The target was a group-specific protein from Bacillus: MDIRYDRYELLELFESEPEDFLIEGAGVYLYRKMDQLGFKVIMIMSVYENTIKLSLSYNEGCVFDVNMEFVERVYTRNEALHIQCSEEKKAIEVRFKPHFAINIREF

The starting binder was a nanobody, numbered sequentially: QWQLVESGGGLVQAGGSLRLSCTASGFIFSDAYMGWYRQTAGNEREWVAFITPRGYTKYADSVKGRFTISRDNAKNTVYLQMNSLKPEDTAVYYCAARSWENLQNSWGQGTPVTVSS

The predicted pose of the binder on its target:
Amino acid sequence: MDIRYDRYELLELFESEPEDFLIEGAGVYLYRKMDQLGFKVIMIMSVYENTIKLSLSYNEGCVFDVNMEFVERVYTRNEALHIQCSEEKKAIEVRFKPHFAINIREF
Amino acid sequence: QWQLVESGGGLVQAGGSLRLSCTASGFIFSDAYMGWYRQTAGNEREWVAFITPRGYTKYADSVKGRFTISRDNAKNTVYLQMNSLKPEDTAVYYCAARSWENLQNSWGQGTPVTVSS
């Protein structure tokens, strides 16, 4: 199963079109956004592999990164990005307002 | 700085096989998305094959079933095995790479392949 996501939701949240990461049509998309504090969120979503690499950086320095596997769904709610995995019942929430905040949730 | 060096191009008769190699340096190869593009005179580069860090592959329709991309992370090398070659496969073949460390595509200088009829 491919990652389930809605392009319109992601466009609304990131306020930009994704970039094909290397090859158009390969299903690997780059989303990025900078907040008002200067932090940058980068998400590389590989739809057919069910993986997401999520990172947060400041002044070109990586502050946090995580590689997520067995990703089932990506959705937005209340100006937050939600990434849901099936494997370890892992979920990550990235709030975009008022500035970036990352929560890792387990069931 | 990222460097990509292709090798293995040459002249081959139609129906033959050729294996291209691309050796990478200057970045964490195991994190890189690797691909092969090709370019004929007067045309834009077109993608041929793609491989992710985890080994997922995708091919252009024109080469599907004939070409195989693979990677050897221990050798920092990506390969393109080209079988059942046709004159239409004649092009300069370029190795391409990208990772989250550098959000710009990196390119090799290219290796020419000529398939004679």

All structures and binding changes were predicted by computation, not measured.

The first mutant combined Y33R/R54E/N105Q. Binder Tyr33 had rested on target Phe21 and Val28, Arg54 had touched target Thr51 and formed a salt bridge with Glu69, and Asn105 had grazed target Leu22. This form was predicted to grip the target less tightly than the starting design, which remained the lead. No reliable pose emerged, possibly because Arg33 brought charge to a hydrophobic patch while Glu54 faced another acid.

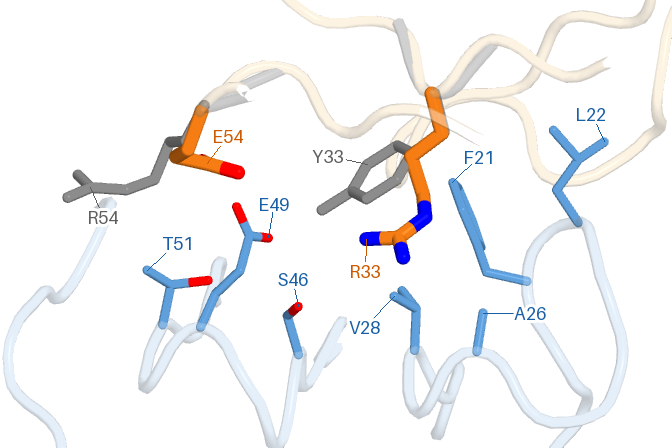
Y33R/R54E is overlaid on the earlier pose near target Phe21, Val28 and Thr51, with old side chains gray, new ones orange and target residues blue. Dashes in these pictures mark polar contacts in a single prediction; the text follows the consensus of the predictions, so the two can differ.

In G35S/R54H/R98M, the Arg54 mutation accompanied changes to Gly35, which had skimmed target Leu22, and Arg98 in CDR3. That arginine had paired with target Glu19, hydrogen-bonded to the Asp20 backbone and lain against Phe21 and Leu22, near the like charge of target Arg32. Carrying these mutations, the binder was impaired in predicted binding. It could not be placed confidently, perhaps because two salt bridges were removed together.

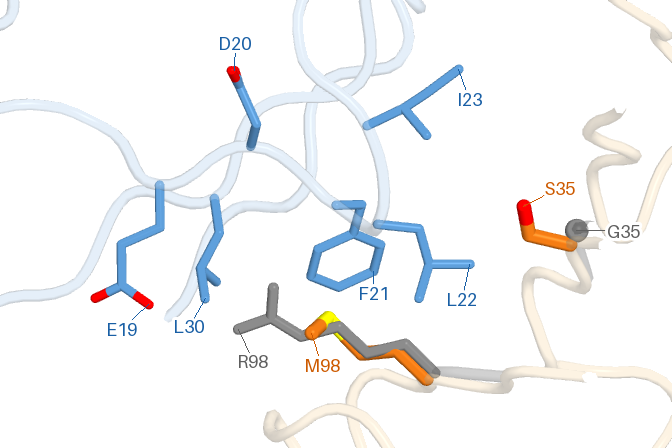
R98M/G35S is shown with target Glu19, Asp20, Phe21 and Leu22.

N105G removed the CDR3 side chain that had grazed target Leu22. Our calculations indicated that it strongly favored complex formation, and this mutant became the current lead. Gly105 made no lasting contact, but binder Tyr33 gained target Leu22 and Ile44, and Trp100 gained target Ser55. Binder Tyr37 lost target Leu22 and Ile23, and Phe50 lost target Val28. The benefit was probably indirect, with glycine letting the loop settle differently.

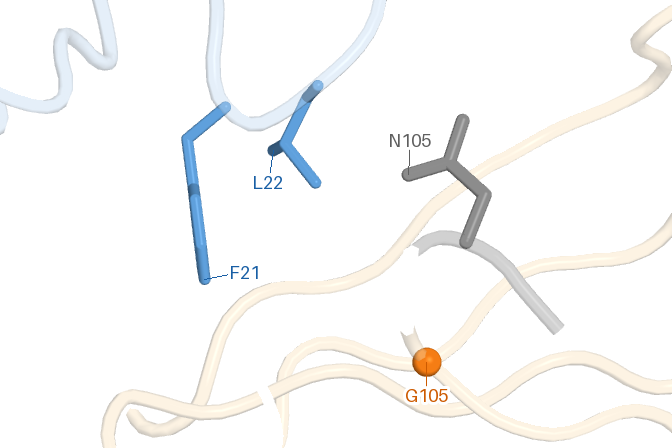
N105G is shown with target Phe21 and Leu22.

R98Y/S99F replaced Arg98, then bonded to target Glu19 and the Phe21 backbone, and Ser99, which had brushed Phe21. This form was predicted to grip far less tightly than the current lead. No dependable pose was found, suggesting that added aromatic surface could not replace the arginine's polar bonds.

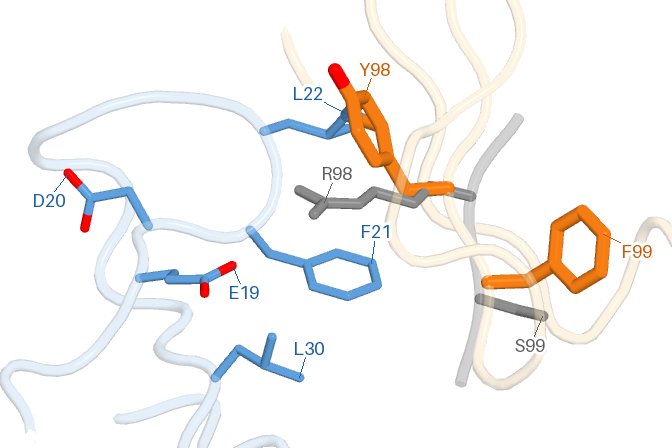
R98Y/S99F is shown with target Glu19, Phe21 and Leu30.

I28T altered a CDR1 residue with no persistent target contact. Carrying it, the binder was essentially unchanged in computed binding, and the lead was kept. Thr28 also stayed clear of the target, which probably explained the tolerance.

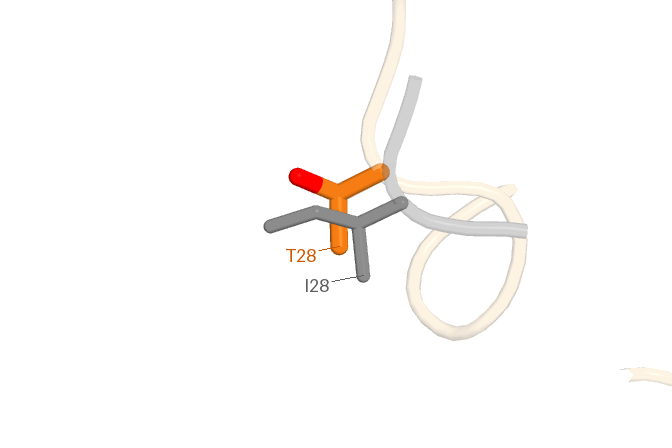
I28T is shown with no target residue near enough to draw.

D31E/T52S/R54L changed Arg54 along with Asp31, which had lightly touched target Lys53 and Asn67, and Thr52, which had packed against and hydrogen-bonded to target Glu49. Our calculations indicated that the set was roughly neutral toward complex formation, and it was not retained. Ser52 kept the hydrogen bond, Glu31 made no steady contact, and Leu54 gave up the salt bridge to target Glu69. That bridge therefore seemed dispensable here, although gains elsewhere, including a bond from binder Tyr37 to the target Leu22 backbone, may have compensated.

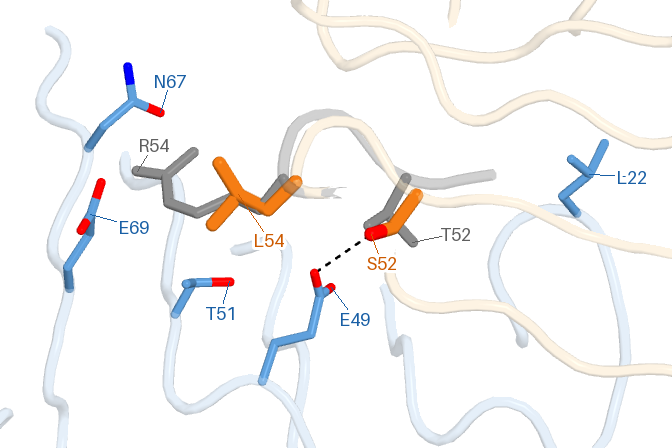
R54L/T52S is shown with target Glu49, Thr51 and Glu69.

Y33F removed the hydroxyl from a CDR1 ring nestled among target Phe21, Leu22, Val28 and Ile44. The Y33F form was predicted to hold the target far less tightly. It yielded no trustworthy pose. No hydrogen bond had been seen for the hydroxyl, so the contacts did not explain the loss.

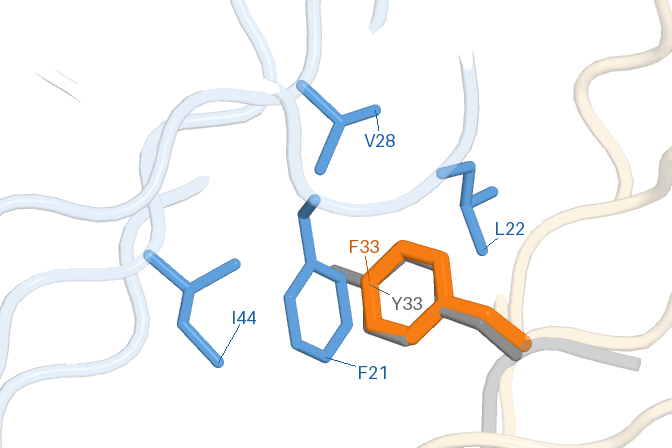
Y33F is shown with target Phe21, Leu22, Val28 and Ile44.

R54Q/Y56D altered CDR2, where Arg54 had paired with target Glu69 and Tyr56 had leaned on target Glu49. Relative to the current lead, this binder was greatly impaired in modelled binding. Its placement was uncertain. Removing a positive charge and adding a negative one plausibly suited this acidic patch poorly.

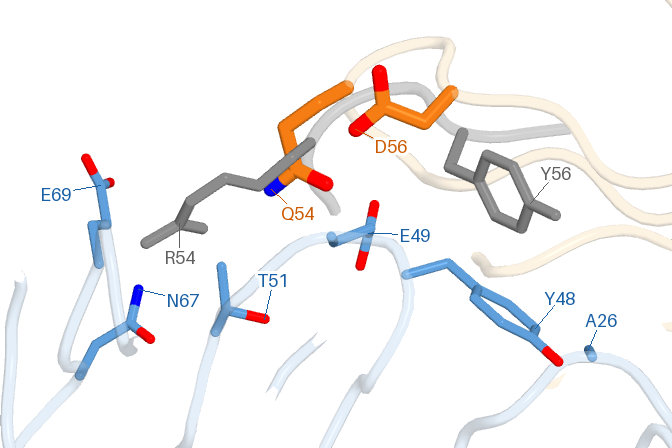
Y56D/R54Q is shown with target Tyr48, Glu49 and Glu69.

T52G/Q104P/G105N removed the threonine bonded to target Glu49 and changed two CDR3 residues lacking steady contacts, returning position 105 to asparagine. Our calculations indicated that it favored complex formation, making it the current lead. Gly52 only brushed Glu49, but binder Arg54 gained a backbone hydrogen bond to that residue. Pro104 stayed off the target and Asn105 grazed target Leu22. Binder Tyr37 regained target Leu22 and Ile23, while Tyr33 lost target Leu22 and Ile44. Glycine and proline may have reshaped their loops, though no mutation could be credited individually.

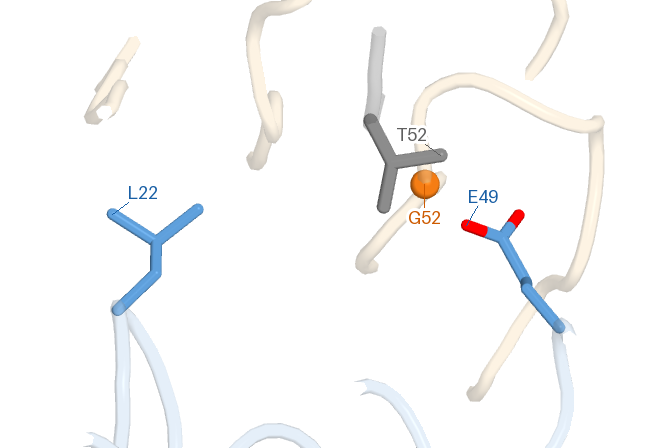
T52G is shown with target Leu22 and Glu49.

R98Y alone replaced the arginine bonded to target Glu19 and the Asp20 backbone. This form was expected to grip far less tightly. No credible pose remained, presumably because a neutral ring could not reproduce the salt bridge.

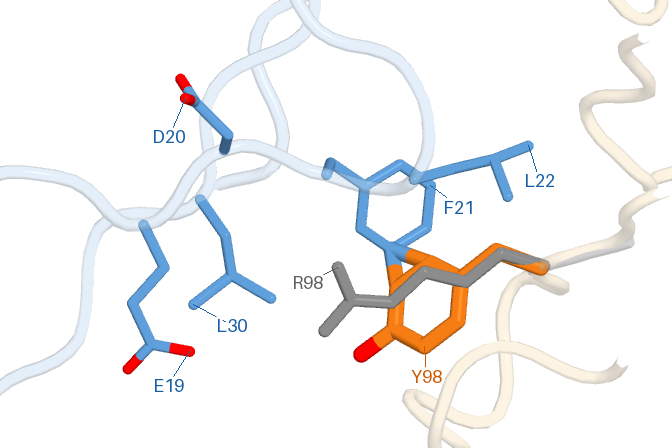
R98Y is shown with target Glu19, Asp20 and Phe21.

K58H changed a CDR2 lysine lying along target Ile23, Gly25 and Ala26. Predicted binding was about level with that of the current lead, which was kept. His58 lost Ile23 but still touched the other two and hydrogen-bonded to the Gly25 backbone, apparently an even trade.

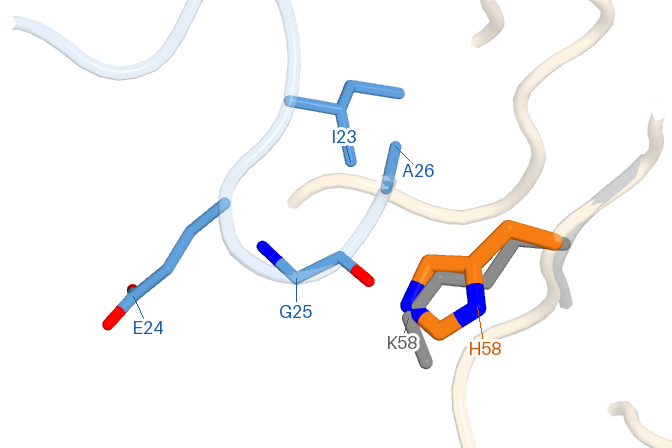
K58H is shown with target Ile23, Gly25 and Ala26.

F50W/S99T enlarged Phe50, seated against target Leu22, Ile23 and Ala26, and Ser99, at the edge of target Phe21. Our calculations indicated that the pair strongly disfavored complex formation. No pose was well supported. Tryptophan may have crowded the target loop, although its effect was not isolated.

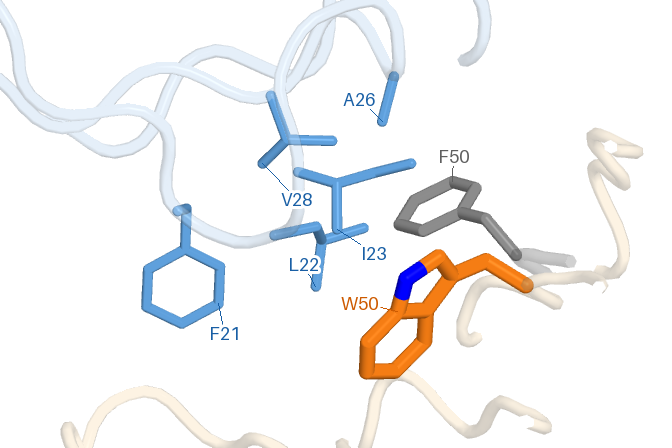
F50W is shown with target Leu22, Ile23 and Ala26.

I28T/R54K changed the noncontacting Ile28 together with Arg54, which had engaged target Glu49, Thr51 and Glu69. This form was predicted to grip more tightly and became the current lead. Lys54 preserved the backbone hydrogen bond and salt bridge and added packing against Glu69, while Thr28 made no steady contact. Because I28T had been neutral in an earlier lead, a better fit of lysine was the likelier cause.

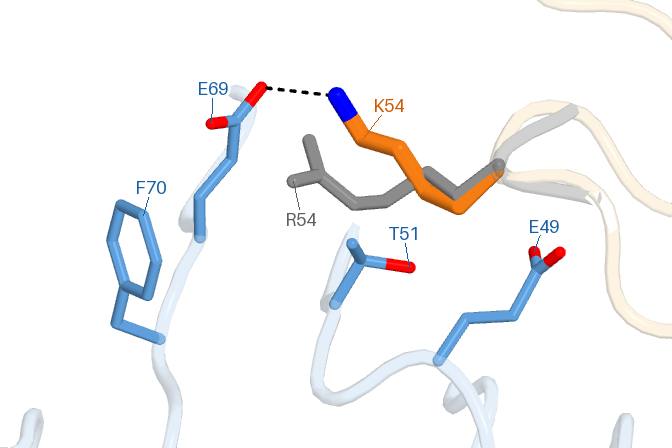
R54K is shown with target Glu49, Thr51 and Glu69.

R98K made the same exchange at the arginine linked to target Glu19 and Asp20. Carrying it, the binder was impaired in computed binding. Lys98 still lay against target Phe21 and Leu22 but made neither polar bond, and binder Leu103 gained target Leu30. Charge alone seemed insufficient without arginine's reach and multiple hydrogen-bond donors.

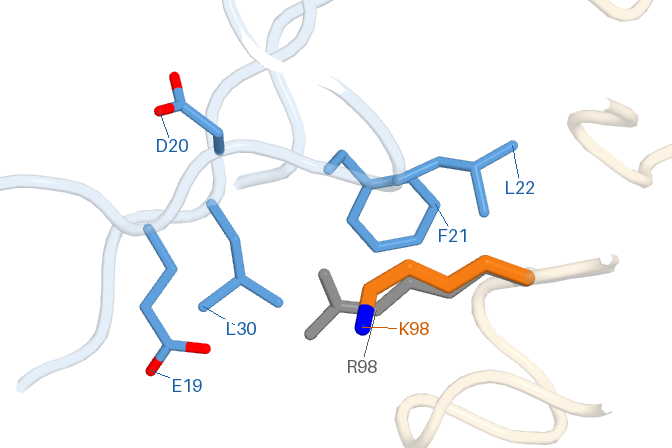
R98K is shown with target Glu19, Asp20, Phe21 and Leu22.

Y56N/R98Y/S99E replaced Tyr56, by then against target Ala26, Tyr48 and Glu49, and the two CDR3 residues beside target Phe21. Our calculations indicated that it greatly disfavored complex formation. The bound arrangement was unresolved. R98Y alone had been very costly and could have accounted for the result.

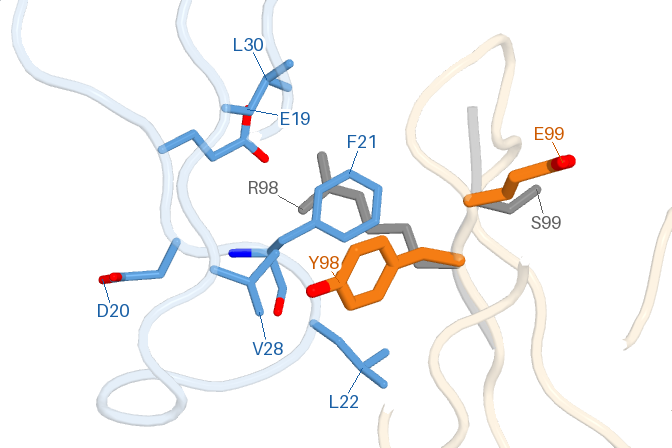
R98Y/S99E is overlaid on the earlier pose near target Glu19, Phe21 and Leu30.

R98S shortened the side chain that had reached target Glu19 and Asp20. The R98S form was predicted to grip much less tightly. Ser98 touched target Phe21 and Leu22 and bonded to the Phe21 backbone, while binder Tyr56 and Lys58 lost target Ala26. The new bond apparently could not offset the missing salt bridge.

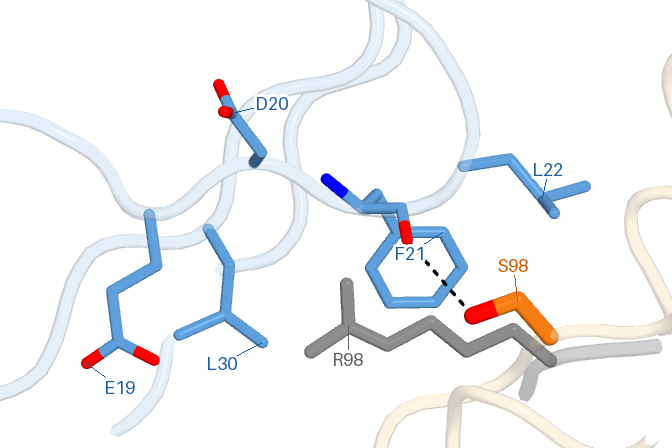
R98S is shown with target Glu19, Phe21 and Leu22.

F50I/P53G/N105F changed Phe50, on target Leu22, Ile23 and Ala26, plus Pro53 and Asn105, which had skimmed target Glu49 and Leu22, respectively. Modelled binding was impaired relative to the current lead. Ile50 kept only Ile23, and binder Tyr37 lost its hold on the same target loop. These losses probably outweighed the new Gly53 backbone bond to Glu49 and the packing of Phe105 against Leu22.

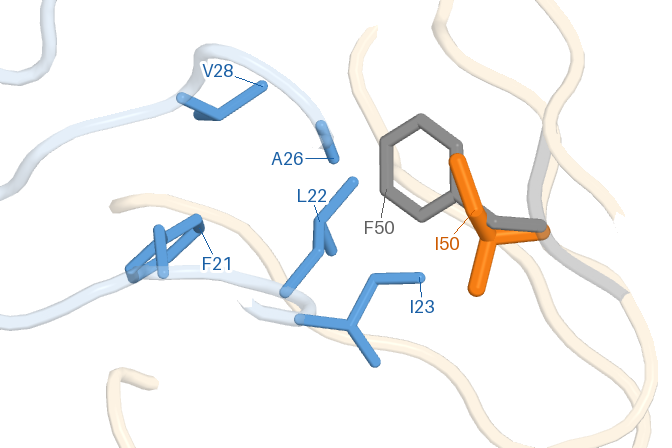
F50I is shown with target Leu22, Ile23 and Ala26.

R98M/W100Y replaced the partner of target Glu19 and the tryptophan spanning target strand residues Ile42, Ile44, Lys53 and Ser55. Our calculations indicated that the pair strongly disfavored complex formation. Met98 touched only target Phe21. Tyr100 kept Ile44 and Lys53 and hydrogen-bonded to target Asp65, and binder Asp31 paired with Lys53. These gains seemingly fell short of replacing the arginine's bonds and the larger ring.

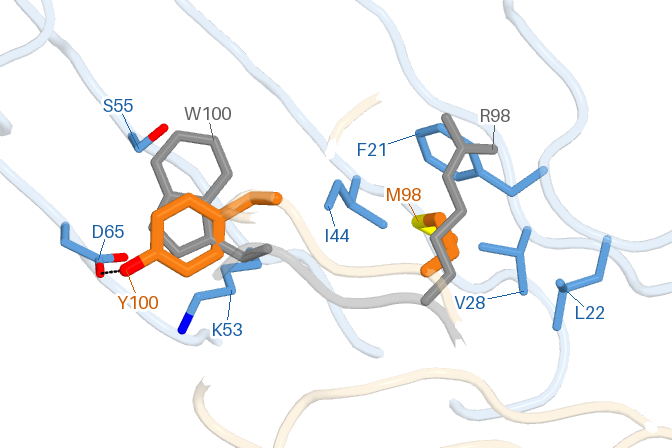
W100Y/R98M is shown with target Phe21, Ile44, Lys53 and Asp65.

The best design overall carried I28T/T52G/R54K/Q104P and was predicted to bind far better than the start, with a confidently modelled interface: QWQLVESGGGLVQAGGSLRLSCTASGFTFSDAYMGWYRQTAGNEREWVAFIGPKGYTKYADSVKGRFTISRDNAKNTVYLQMNSLKPEDTAVYYCAARSWENLPNSWGQGTPVTVSS

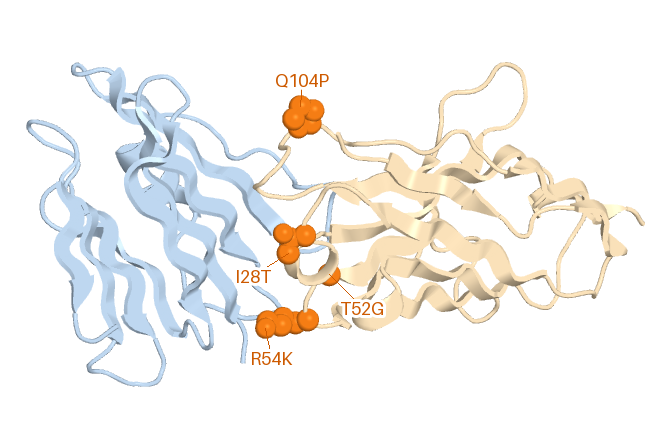
The final complex is shown with the target pale blue, the binder pale orange and side chains differing from the start as orange spheres.

Overall, the predictions favored a binder that held the target loop from Glu19 to Ala26 through both polar bonds and hydrophobic packing. Binder Arg98 supplied the salt bridge and a bond to the target backbone, and every mutant lacking it fared worse. Binder Tyr33, Tyr37, Trp47 and Phe50 surrounded the loop's nonpolar residues, while Trp100 covered the neighboring strands. Tyrosine was specifically preferred at position 33, whereas Phe50 and Trp100 were changed only in combinations, and Tyr37 and Trp47 never.

Near target Glu49 and Glu69, the predictions favored lysine at binder position 54 with Tyr56 retained, and Gly52 in combination with Pro104 and Asn105. Position 28 accepted threonine and position 58 histidine. They argued against replacing Arg98 or Tyr33, even conservatively, and more tentatively against resizing Phe50 or placing acids at positions 54 and 56.